The target is the transcriptional repressor SdpR from Actinomycetes.

Target sequence: MHALDVLGDPVRRRTLELLAEGERSSGEVSSVIRAEFGISQPAVSQHLRVLREAGFASVRAEGTRRLYAVEAAPLREVDRWLDRFRGFWEQRLDALGTELARGKRQRRLDQGRGGDSQKPTEKPKNGTDTS

Starting minibinder: MSEAERKFLLEQQEFYAKLFKTVAGDKEELTPLERMLSNKIMENMLEVVKRVSEDIYEDLKKMLNVATTREDYQKILDEYEEKIKAAQ

The two are predicted to dock like this:
């Protein structure tokens, strides 16, 4: 499961915040989350499983109890992954800048004829181009 | 700013607006995790803007430096869009 899918759920984000305040048993997490969100015990358990399987939470034994804790490493991986999006946009901007410099020179060469271009430019389509 | 640059930056704004919506949810108060993710998203968006207009970057960065609520981050996205549309 992609990290943004994991962190895109408000229940899971709140659960991680509770664990960042200190280690907690599943019962302690369940008590708080059920009160705040009105979801079922199985739903809380499912969220904890998703977090643990994605590496955002770990569990350790303390006597007869199991304590969940937040893990920082996946959050650092999310941080690096977000930086890759910035890199993608920066590379596209670099390419655009080169094209604009060429186009600027070309328009100056065309100034004597008024070569206004209305040619449609291809643009990336997301699947939902709604206003 | 060229029209091609304007169009590019508006497309970037739309992309980061969707990412922000994913991490911030619907509640006005953001948890520390939601704020961390939101700050990172906005910082990455604004670093691209900086390469086109340092003035727009500085204005929006000041807003980001004090942002804590969903509304604060939404204002940055809205101001980004408005400033890019109005840029010369």

Every structure and mutation effect described here is computed, not measured.

Trial 1. If the binder carries F15H/L33M, does its predicted binding get stronger?

Prediction: No, it weakens, and the starting design remains the incumbent. In the binder's first helix, His15 touches the target's Phe85 and Trp89 as Phe15 does, but offers a smaller, more polar ring. In the second helix, Met33 keeps leucine's contact with target Arg13, reaches Leu16 and adds a backbone hydrogen bond to Glu17. Poorer aromatic packing may outweigh these additions, though neither mutation is tested alone.

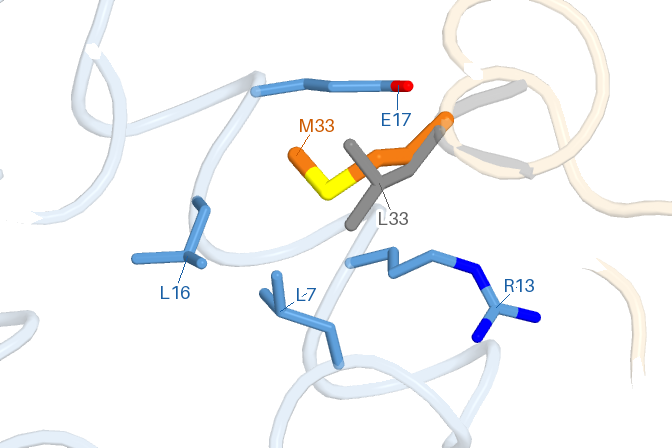
L33M near target Leu7, Arg13, Leu16 and Glu17, with the old side chain gray, the new one orange and target residues blue. Throughout, dashed lines are the polar contacts of just the one model drawn; the text goes by what most predictions agree on, which may be fewer bonds.

Trial 2. True or false: K18R/P32Q strengthens predicted binding.

Prediction: False; binding is essentially unchanged, and the incumbent stays. Neither lysine nor arginine at binder position 18 has a lasting contact with the target. Early in the second helix, Pro32 rests against target Glu17, whereas Gln32 only grazes it, suggesting that this contact contributes little.

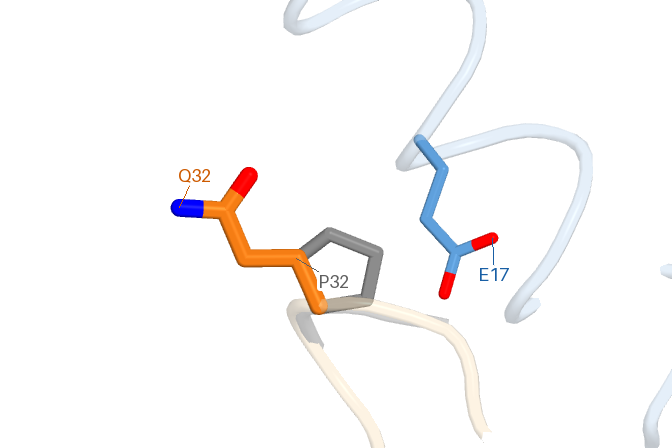
P32Q beside target Glu17.

Trial 3. What is the expected effect of I41M/R51G on binding?

Prediction: It is expected to diminish binding, so both mutations are dropped. Binder residue 41 hardly reaches target Leu82 in either form. Gly51 removes arginine's salt bridge to target Asp94 and puts a flexible residue into the second helix, either of which could be costly. The binder's Tyr16 also loses its hydrogen bond to the backbone of target Arg86.

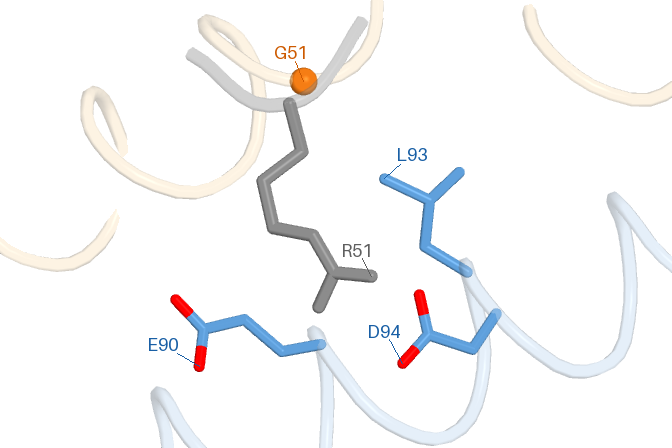
R51G near target Glu90, Leu93 and Asp94.

Trial 4. What consequence does E14H/Y16D have for predicted binding?

Prediction: Essentially none, and the incumbent stands. Binder position 14 makes no steady contact before or after. Asp16 gives up tyrosine's packing against target Trp89 and its hydrogen bond to the Arg86 backbone. Those contacts may be dispensable, or a new salt bridge from binder Arg51 to target Glu90 may compensate.

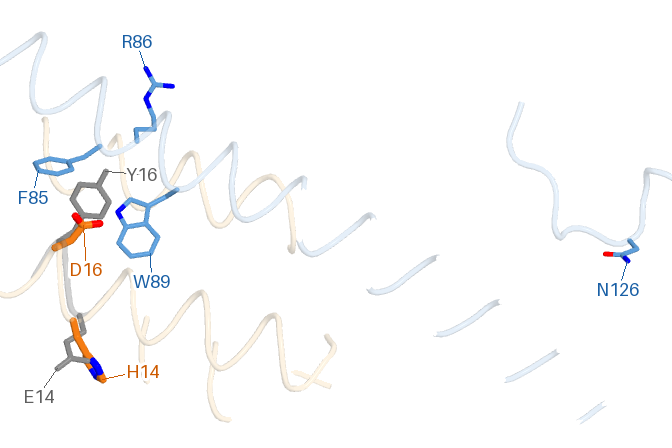
Y16D and E14H with target Phe85, Arg86 and Trp89.

Trial 5. Does the model favour or disfavour complex formation with V23Y/K40R?

Prediction: Strongly favoured, and this variant becomes the incumbent. At the end of the binder's first helix, Val23 offers only a backbone hydrogen bond to target Arg13. Tyr23 instead lies against the target's Leu4, Leu7 and Gly8 and hydrogen-bonds to the Leu4 backbone. In the second helix, Arg40 keeps lysine's salt bridge to target Asp79 but loses Asp83 and Leu82. Covering a new hydrophobic patch with a ring plausibly explains the gain, although the pair cannot be separated.

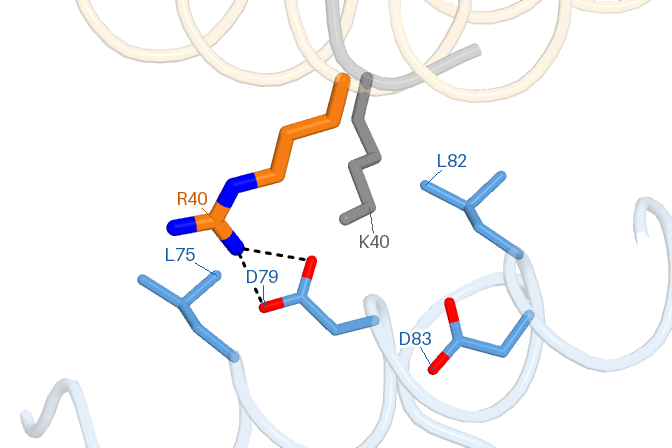
K40R near target Leu75, Asp79, Leu82 and Asp83.

Trial 6. Would R40I make predicted binding stronger?

Prediction: No, it weakens sharply, and Arg40 stays. The binder's arginine packs against target Asp79 and pairs with its charge, something short, uncharged isoleucine cannot do. The variant has no reliable modelled placement, so its contacts are unknown, but this single mutation suggests that position 40 needs reach, positive charge or both.

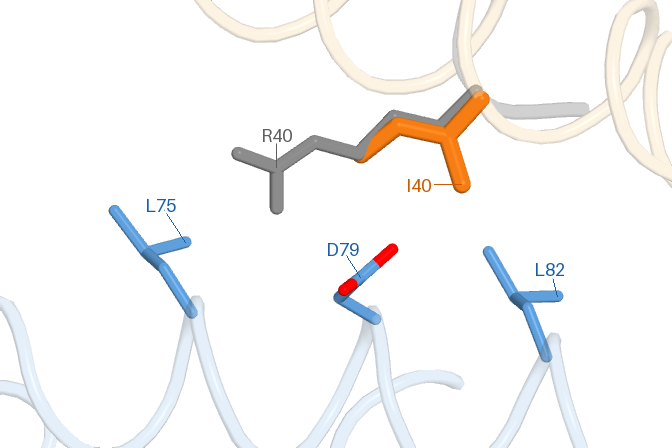
R40I with target Leu75, Asp79 and Leu82.

Trial 7. True or false: E34F strengthens predicted binding.

Prediction: True, binding improves, and Phe34 joins the incumbent. In the binder's second helix, Glu34 forms a salt bridge with target Arg13. Phe34 trades this for packing against Leu7, Arg13, Leu16 and Glu17, whose nonpolar portions appear to suit a ring. The binder's loop residue Asp26 takes over the pairing with Arg13, and its Leu33 shifts toward target Leu75. Binder Tyr23 loses its hydrogen bond, so that bond seems unnecessary.

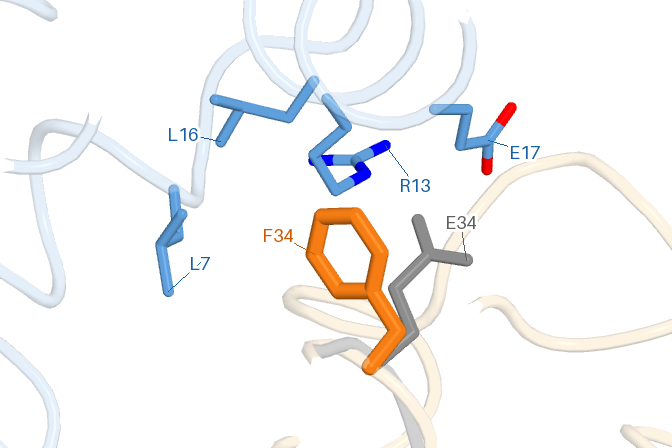
E34F among target Leu7, Arg13, Leu16 and Glu17.

Trial 8. How is L33W expected to affect binding?

Prediction: It is expected to diminish binding, so Leu33 is retained. The binder's leucine now sits among the target's Leu16, Phe56, Ala72 and Leu75. Tryptophan keeps Phe56 and Leu75, reaches Leu7 and Val70 and hydrogen-bonds to the Glu71 backbone, but leaves Leu16 and Ala72. The bulky ring probably fits this hydrophobic site less well, despite its new bond.

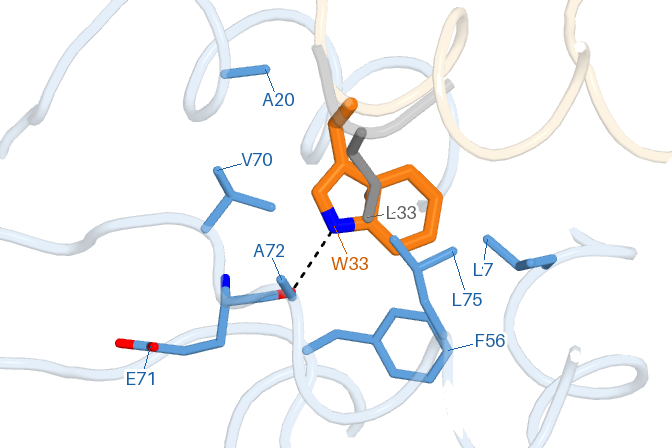
L33W near target Leu7, Phe56, Val70, Glu71, Ala72 and Leu75.

Trial 9. What does F15V/Y16W do to predicted binding?

Prediction: Binding becomes much weaker, and the incumbent holds. Binder Val15 still touches the target's Phe85 and Trp89, but without an aromatic face. Binder Trp16 extends tyrosine's contact with Trp89 to Leu82, Phe85 and Arg86. The loss could reflect thinner packing at 15 or crowding at 16.

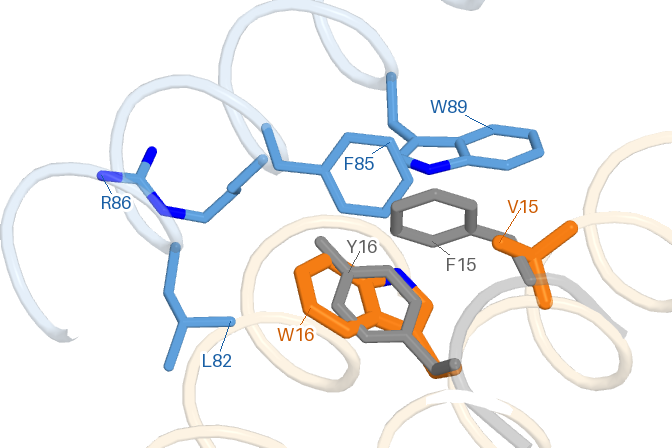
Y16W and F15V against target Leu82, Phe85, Arg86 and Trp89.

Trial 10. Is complex formation predicted to be favoured or disfavoured by Q12L/Y23I?

Prediction: Strongly disfavoured, so neither mutation is kept. Binder Leu12 lies against target Trp89 just as glutamine does. Ile23 retains target Leu7 and makes a backbone hydrogen bond to Arg13, but leaves Leu4 and Gly8 uncovered, and the salt bridge from binder Asp26 to Arg13 disappears. Losing the tyrosine ring is the likelier cause.

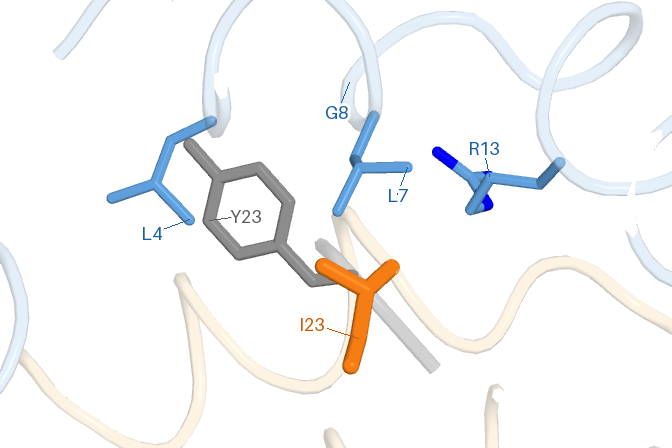
Y23I near target Leu4, Leu7, Gly8 and Arg13.

Trial 11. If the binder carries F15Y/F34N, does its predicted binding get stronger?

Prediction: No, it weakens greatly, and the incumbent remains. Binder Tyr15 preserves the contacts with target Phe85 and Trp89. Asn34 replaces the ring's broad packing on target Leu7, Arg13, Leu16 and Glu17 with a hydrogen bond to Arg13, and binder Asp26 loses its salt bridge. This fits a preference for hydrophobic bulk at 34, though the added hydroxyl at 15 may also cost something.

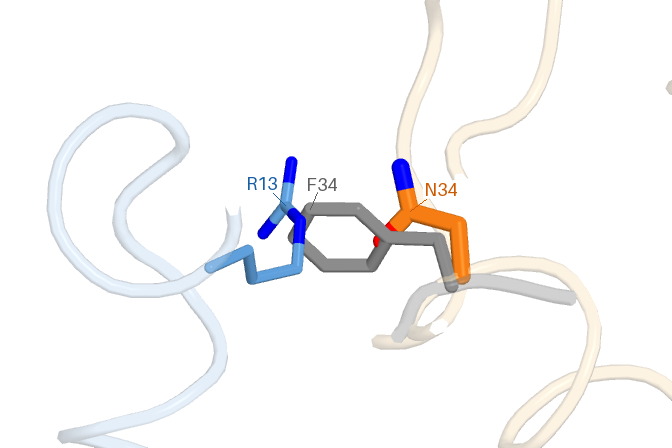
F34N beside target Arg13.

Trial 12. True or false: F8Y/N44D strengthens predicted binding.

Prediction: False; binding gets much weaker, and both mutations are discarded. In the binder's first helix, Tyr8 keeps phenylalanine's contacts with target Trp89, Arg92, Leu93 and Leu96 and adds a hydrogen bond to the Trp89 backbone. In the second, Asp44 turns asparagine's hydrogen bond with target Arg86 into a salt bridge but loses Leu82. The new bonds may not repay the cost of stripping water from these more polar groups.

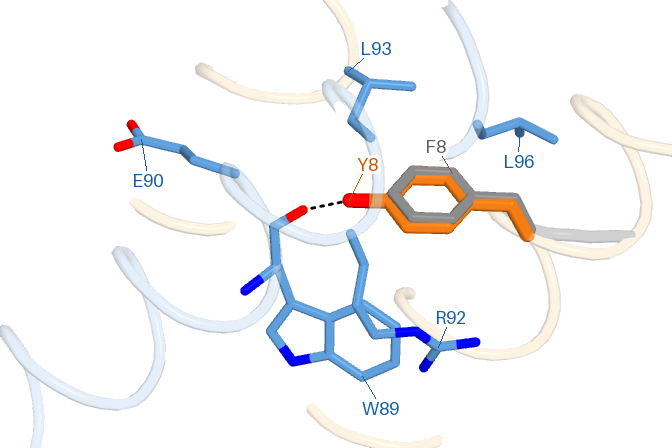
F8Y among target Trp89, Glu90, Arg92, Leu93 and Leu96.

Trial 13. What effect on binding is expected from E11I/D26N?

Prediction: Binding is expected to diminish greatly, leaving the incumbent in place. Binder Ile11 still touches target Trp89 but cannot form glutamate's salt bridge with Arg92. In the loop, Asn26 keeps the backbone hydrogen bond to target Glu17 but loses the salt bridge with Arg13. Each mutation removes an acid facing a target arginine, so either or both may be responsible.

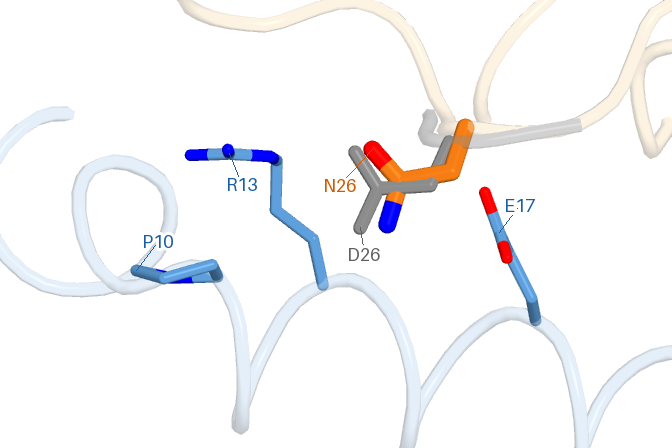
D26N near target Pro10, Arg13 and Glu17.

Trial 14. What consequence does F8M/K27Q have for predicted binding?

Prediction: Binding becomes far weaker, and the incumbent is kept. Binder Met8 holds target Trp89, Arg92 and Leu93 but no longer reaches Leu96. In the loop, Gln27 removes lysine's like-charge approach to target Arg14, but also its salt bridge with Glu21, and merely brushes Glu17. Binder Asp26 loses its pairing with target Arg13 as well. Together these losses seem to outweigh any relief of repulsion.

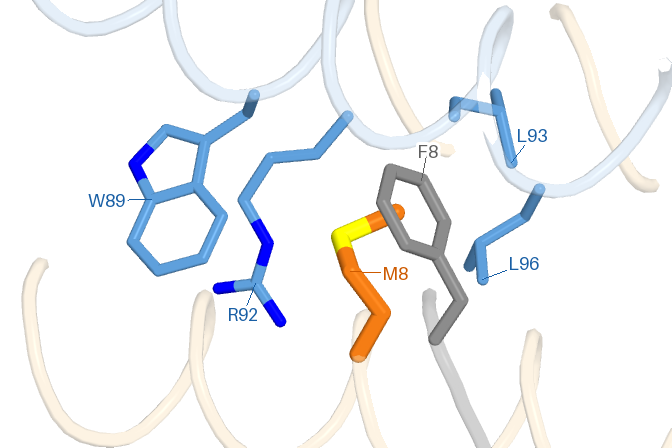
F8M with target Trp89, Arg92, Leu93 and Leu96.

Trial 15. Does the model favour or disfavour complex formation with Q12M/T22E?

Prediction: Strongly disfavoured, and the pair is set aside. Binder Met12 rests on target Trp89, as glutamine does. Near the end of the first helix, Glu22 loses threonine's backbone hydrogen bond to target Arg13 and brings a negative charge close to target Asp5, while binder Asp26 loses its salt bridge. Repulsion at position 22 is a plausible cause.

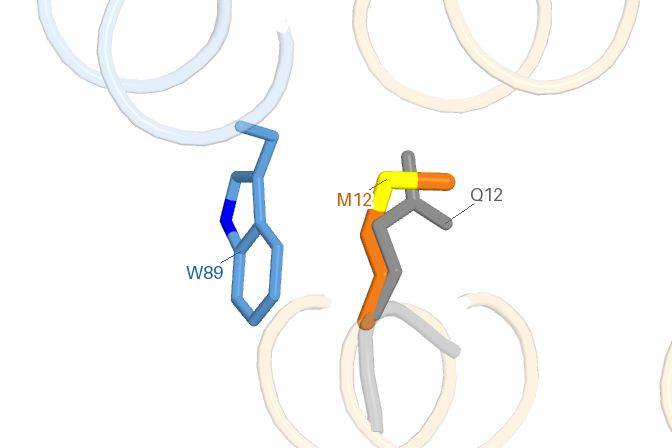
Q12M beside target Trp89.

Trial 16. Would F15R/Y23I make predicted binding stronger?

Prediction: No, it weakens sharply, and the incumbent stays. Binder Arg15 keeps target Trp89 but loses Phe85, placing a charge beside an aromatic surface. Ile23 makes a backbone hydrogen bond to target Arg13 and gives up all of tyrosine's packing on Leu4, Leu7 and Gly8. Both mutations remove rings from hydrophobic sites, so the loss may be shared.

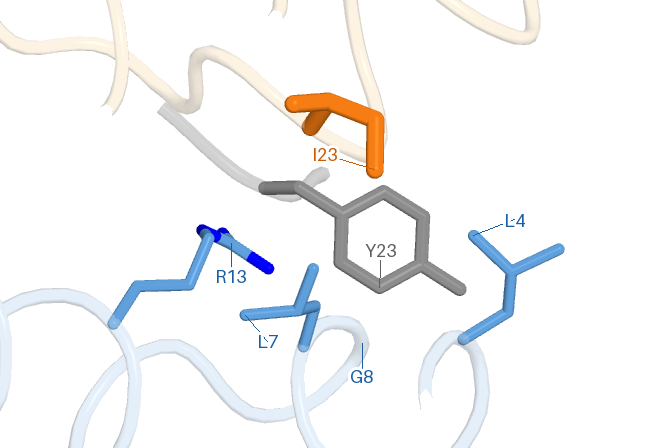
Y23I with target Leu4, Leu7, Gly8 and Arg13.

Trial 17. True or false: Y23V/R40M strengthens predicted binding.

Prediction: False; binding gets much weaker, so Tyr23 and Arg40 remain. Back at its starting valine, binder position 23 scarcely reaches target Leu4. Met40 packs against the target's Val78, Asp79 and Leu82, but leaves Leu75 and cannot form the Asp79 salt bridge. Length without charge may be insufficient at 40, although the missing tyrosine clouds that reading.

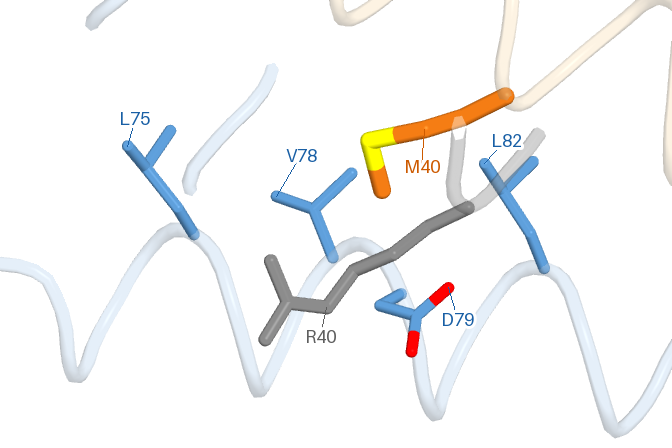
R40M near target Leu75, Val78, Asp79 and Leu82.

Trial 18. What is the expected effect of Q12A/M36I on binding?

Prediction: It is expected to diminish binding greatly, and the incumbent stands. Binder Gln12 lies against target Trp89, and Met36, in the second helix, against target Leu75. Alanine is much shorter than glutamine, and branched isoleucine is stiffer than methionine, so both contacts could suffer. The model cannot place this variant with confidence, leaving the cause unresolved.

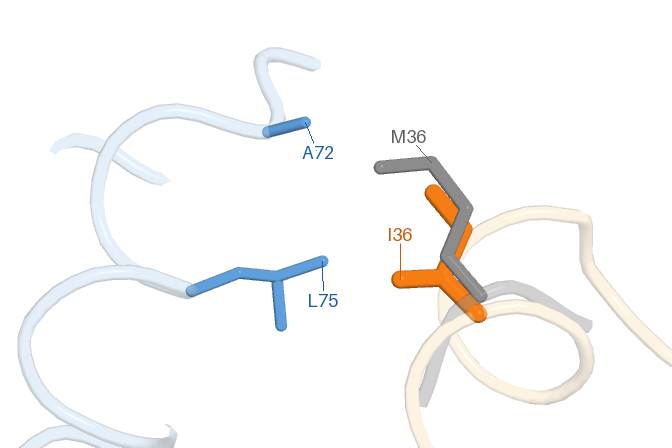
M36I near target Ala72 and Leu75, with the variant overlaid on the incumbent's pose.

Trial 19. What consequence does F8L/Q12M have for predicted binding?

Prediction: Binding becomes stronger, and this variant takes over as the incumbent. Binder Leu8 keeps all of phenylalanine's partners, the target's Trp89, Arg92, Leu93 and Leu96, while Met12 offers Trp89 a nonpolar chain in place of an amide. Elsewhere, binder Leu19 moves from target Phe85 to Trp81, and binder Met36 gains target Ala72. The fit around Trp89 may be better, but the similar contacts do not show which mutation helps. Since Met12 is tolerated here, T22E looks the more suspect change in trial 15.

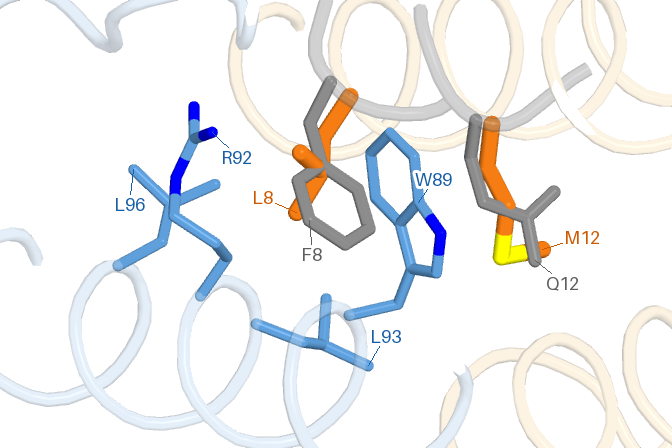
F8L and Q12M against target Trp89, Arg92, Leu93 and Leu96.

The best design overall carries F8L/Q12M/V23Y/E34F/K40R. It has a confidently modelled interface and is predicted to bind far better than the starting minibinder.

Final sequence: MSEAERKLLLEMQEFYAKLFKTYAGDKEELTPLFRMLSNRIMENMLEVVKRVSEDIYEDLKKMLNVATTREDYQKILDEYEEKIKAAQ

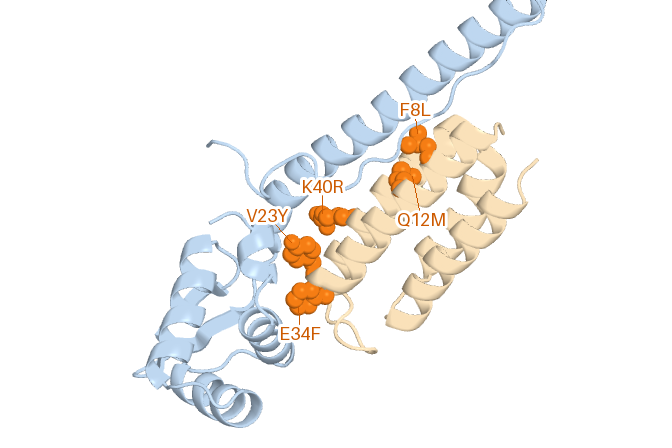
The final complex, with the target pale blue, the binder pale orange and side chains that differ from the start as orange spheres.

The predictions favour well-fitted hydrophobic side chains at the main contact sites. Binder Tyr23 covers the target's Leu4, Leu7 and Gly8, while Phe34, whose benefit is seen in isolation, spans Leu7, Arg13, Leu16 and Glu17. Around the target's Trp89, the favoured binder combination is Leu8, Met12 and Phe15; every replacement of Phe15 fares worse, though always alongside another mutation. Near target Leu75, binder Leu33 does better than tryptophan, and Met36 is worth retaining.

The predictions also favour opposite charges at selected spots. The clearest case is binder Arg40 facing target Asp79. Paired mutations give weaker support to binder Asp26 facing target Arg13, Arg51 facing Asp94, and Glu11 near Arg92, although that last salt bridge is absent from the final model. Binder positions 14, 18 and 32 appear tolerant, as does aspartate at 16, at least in the starting design.

The changes to avoid, by these predictions, are losing the rings at binder positions 15, 23 and 34, oversizing 33, removing the charge at 40 and placing an acid at 22 near the target's Asp5. An added hydrogen bond is no sure gain against this target if hydrophobic fit is given up to make it.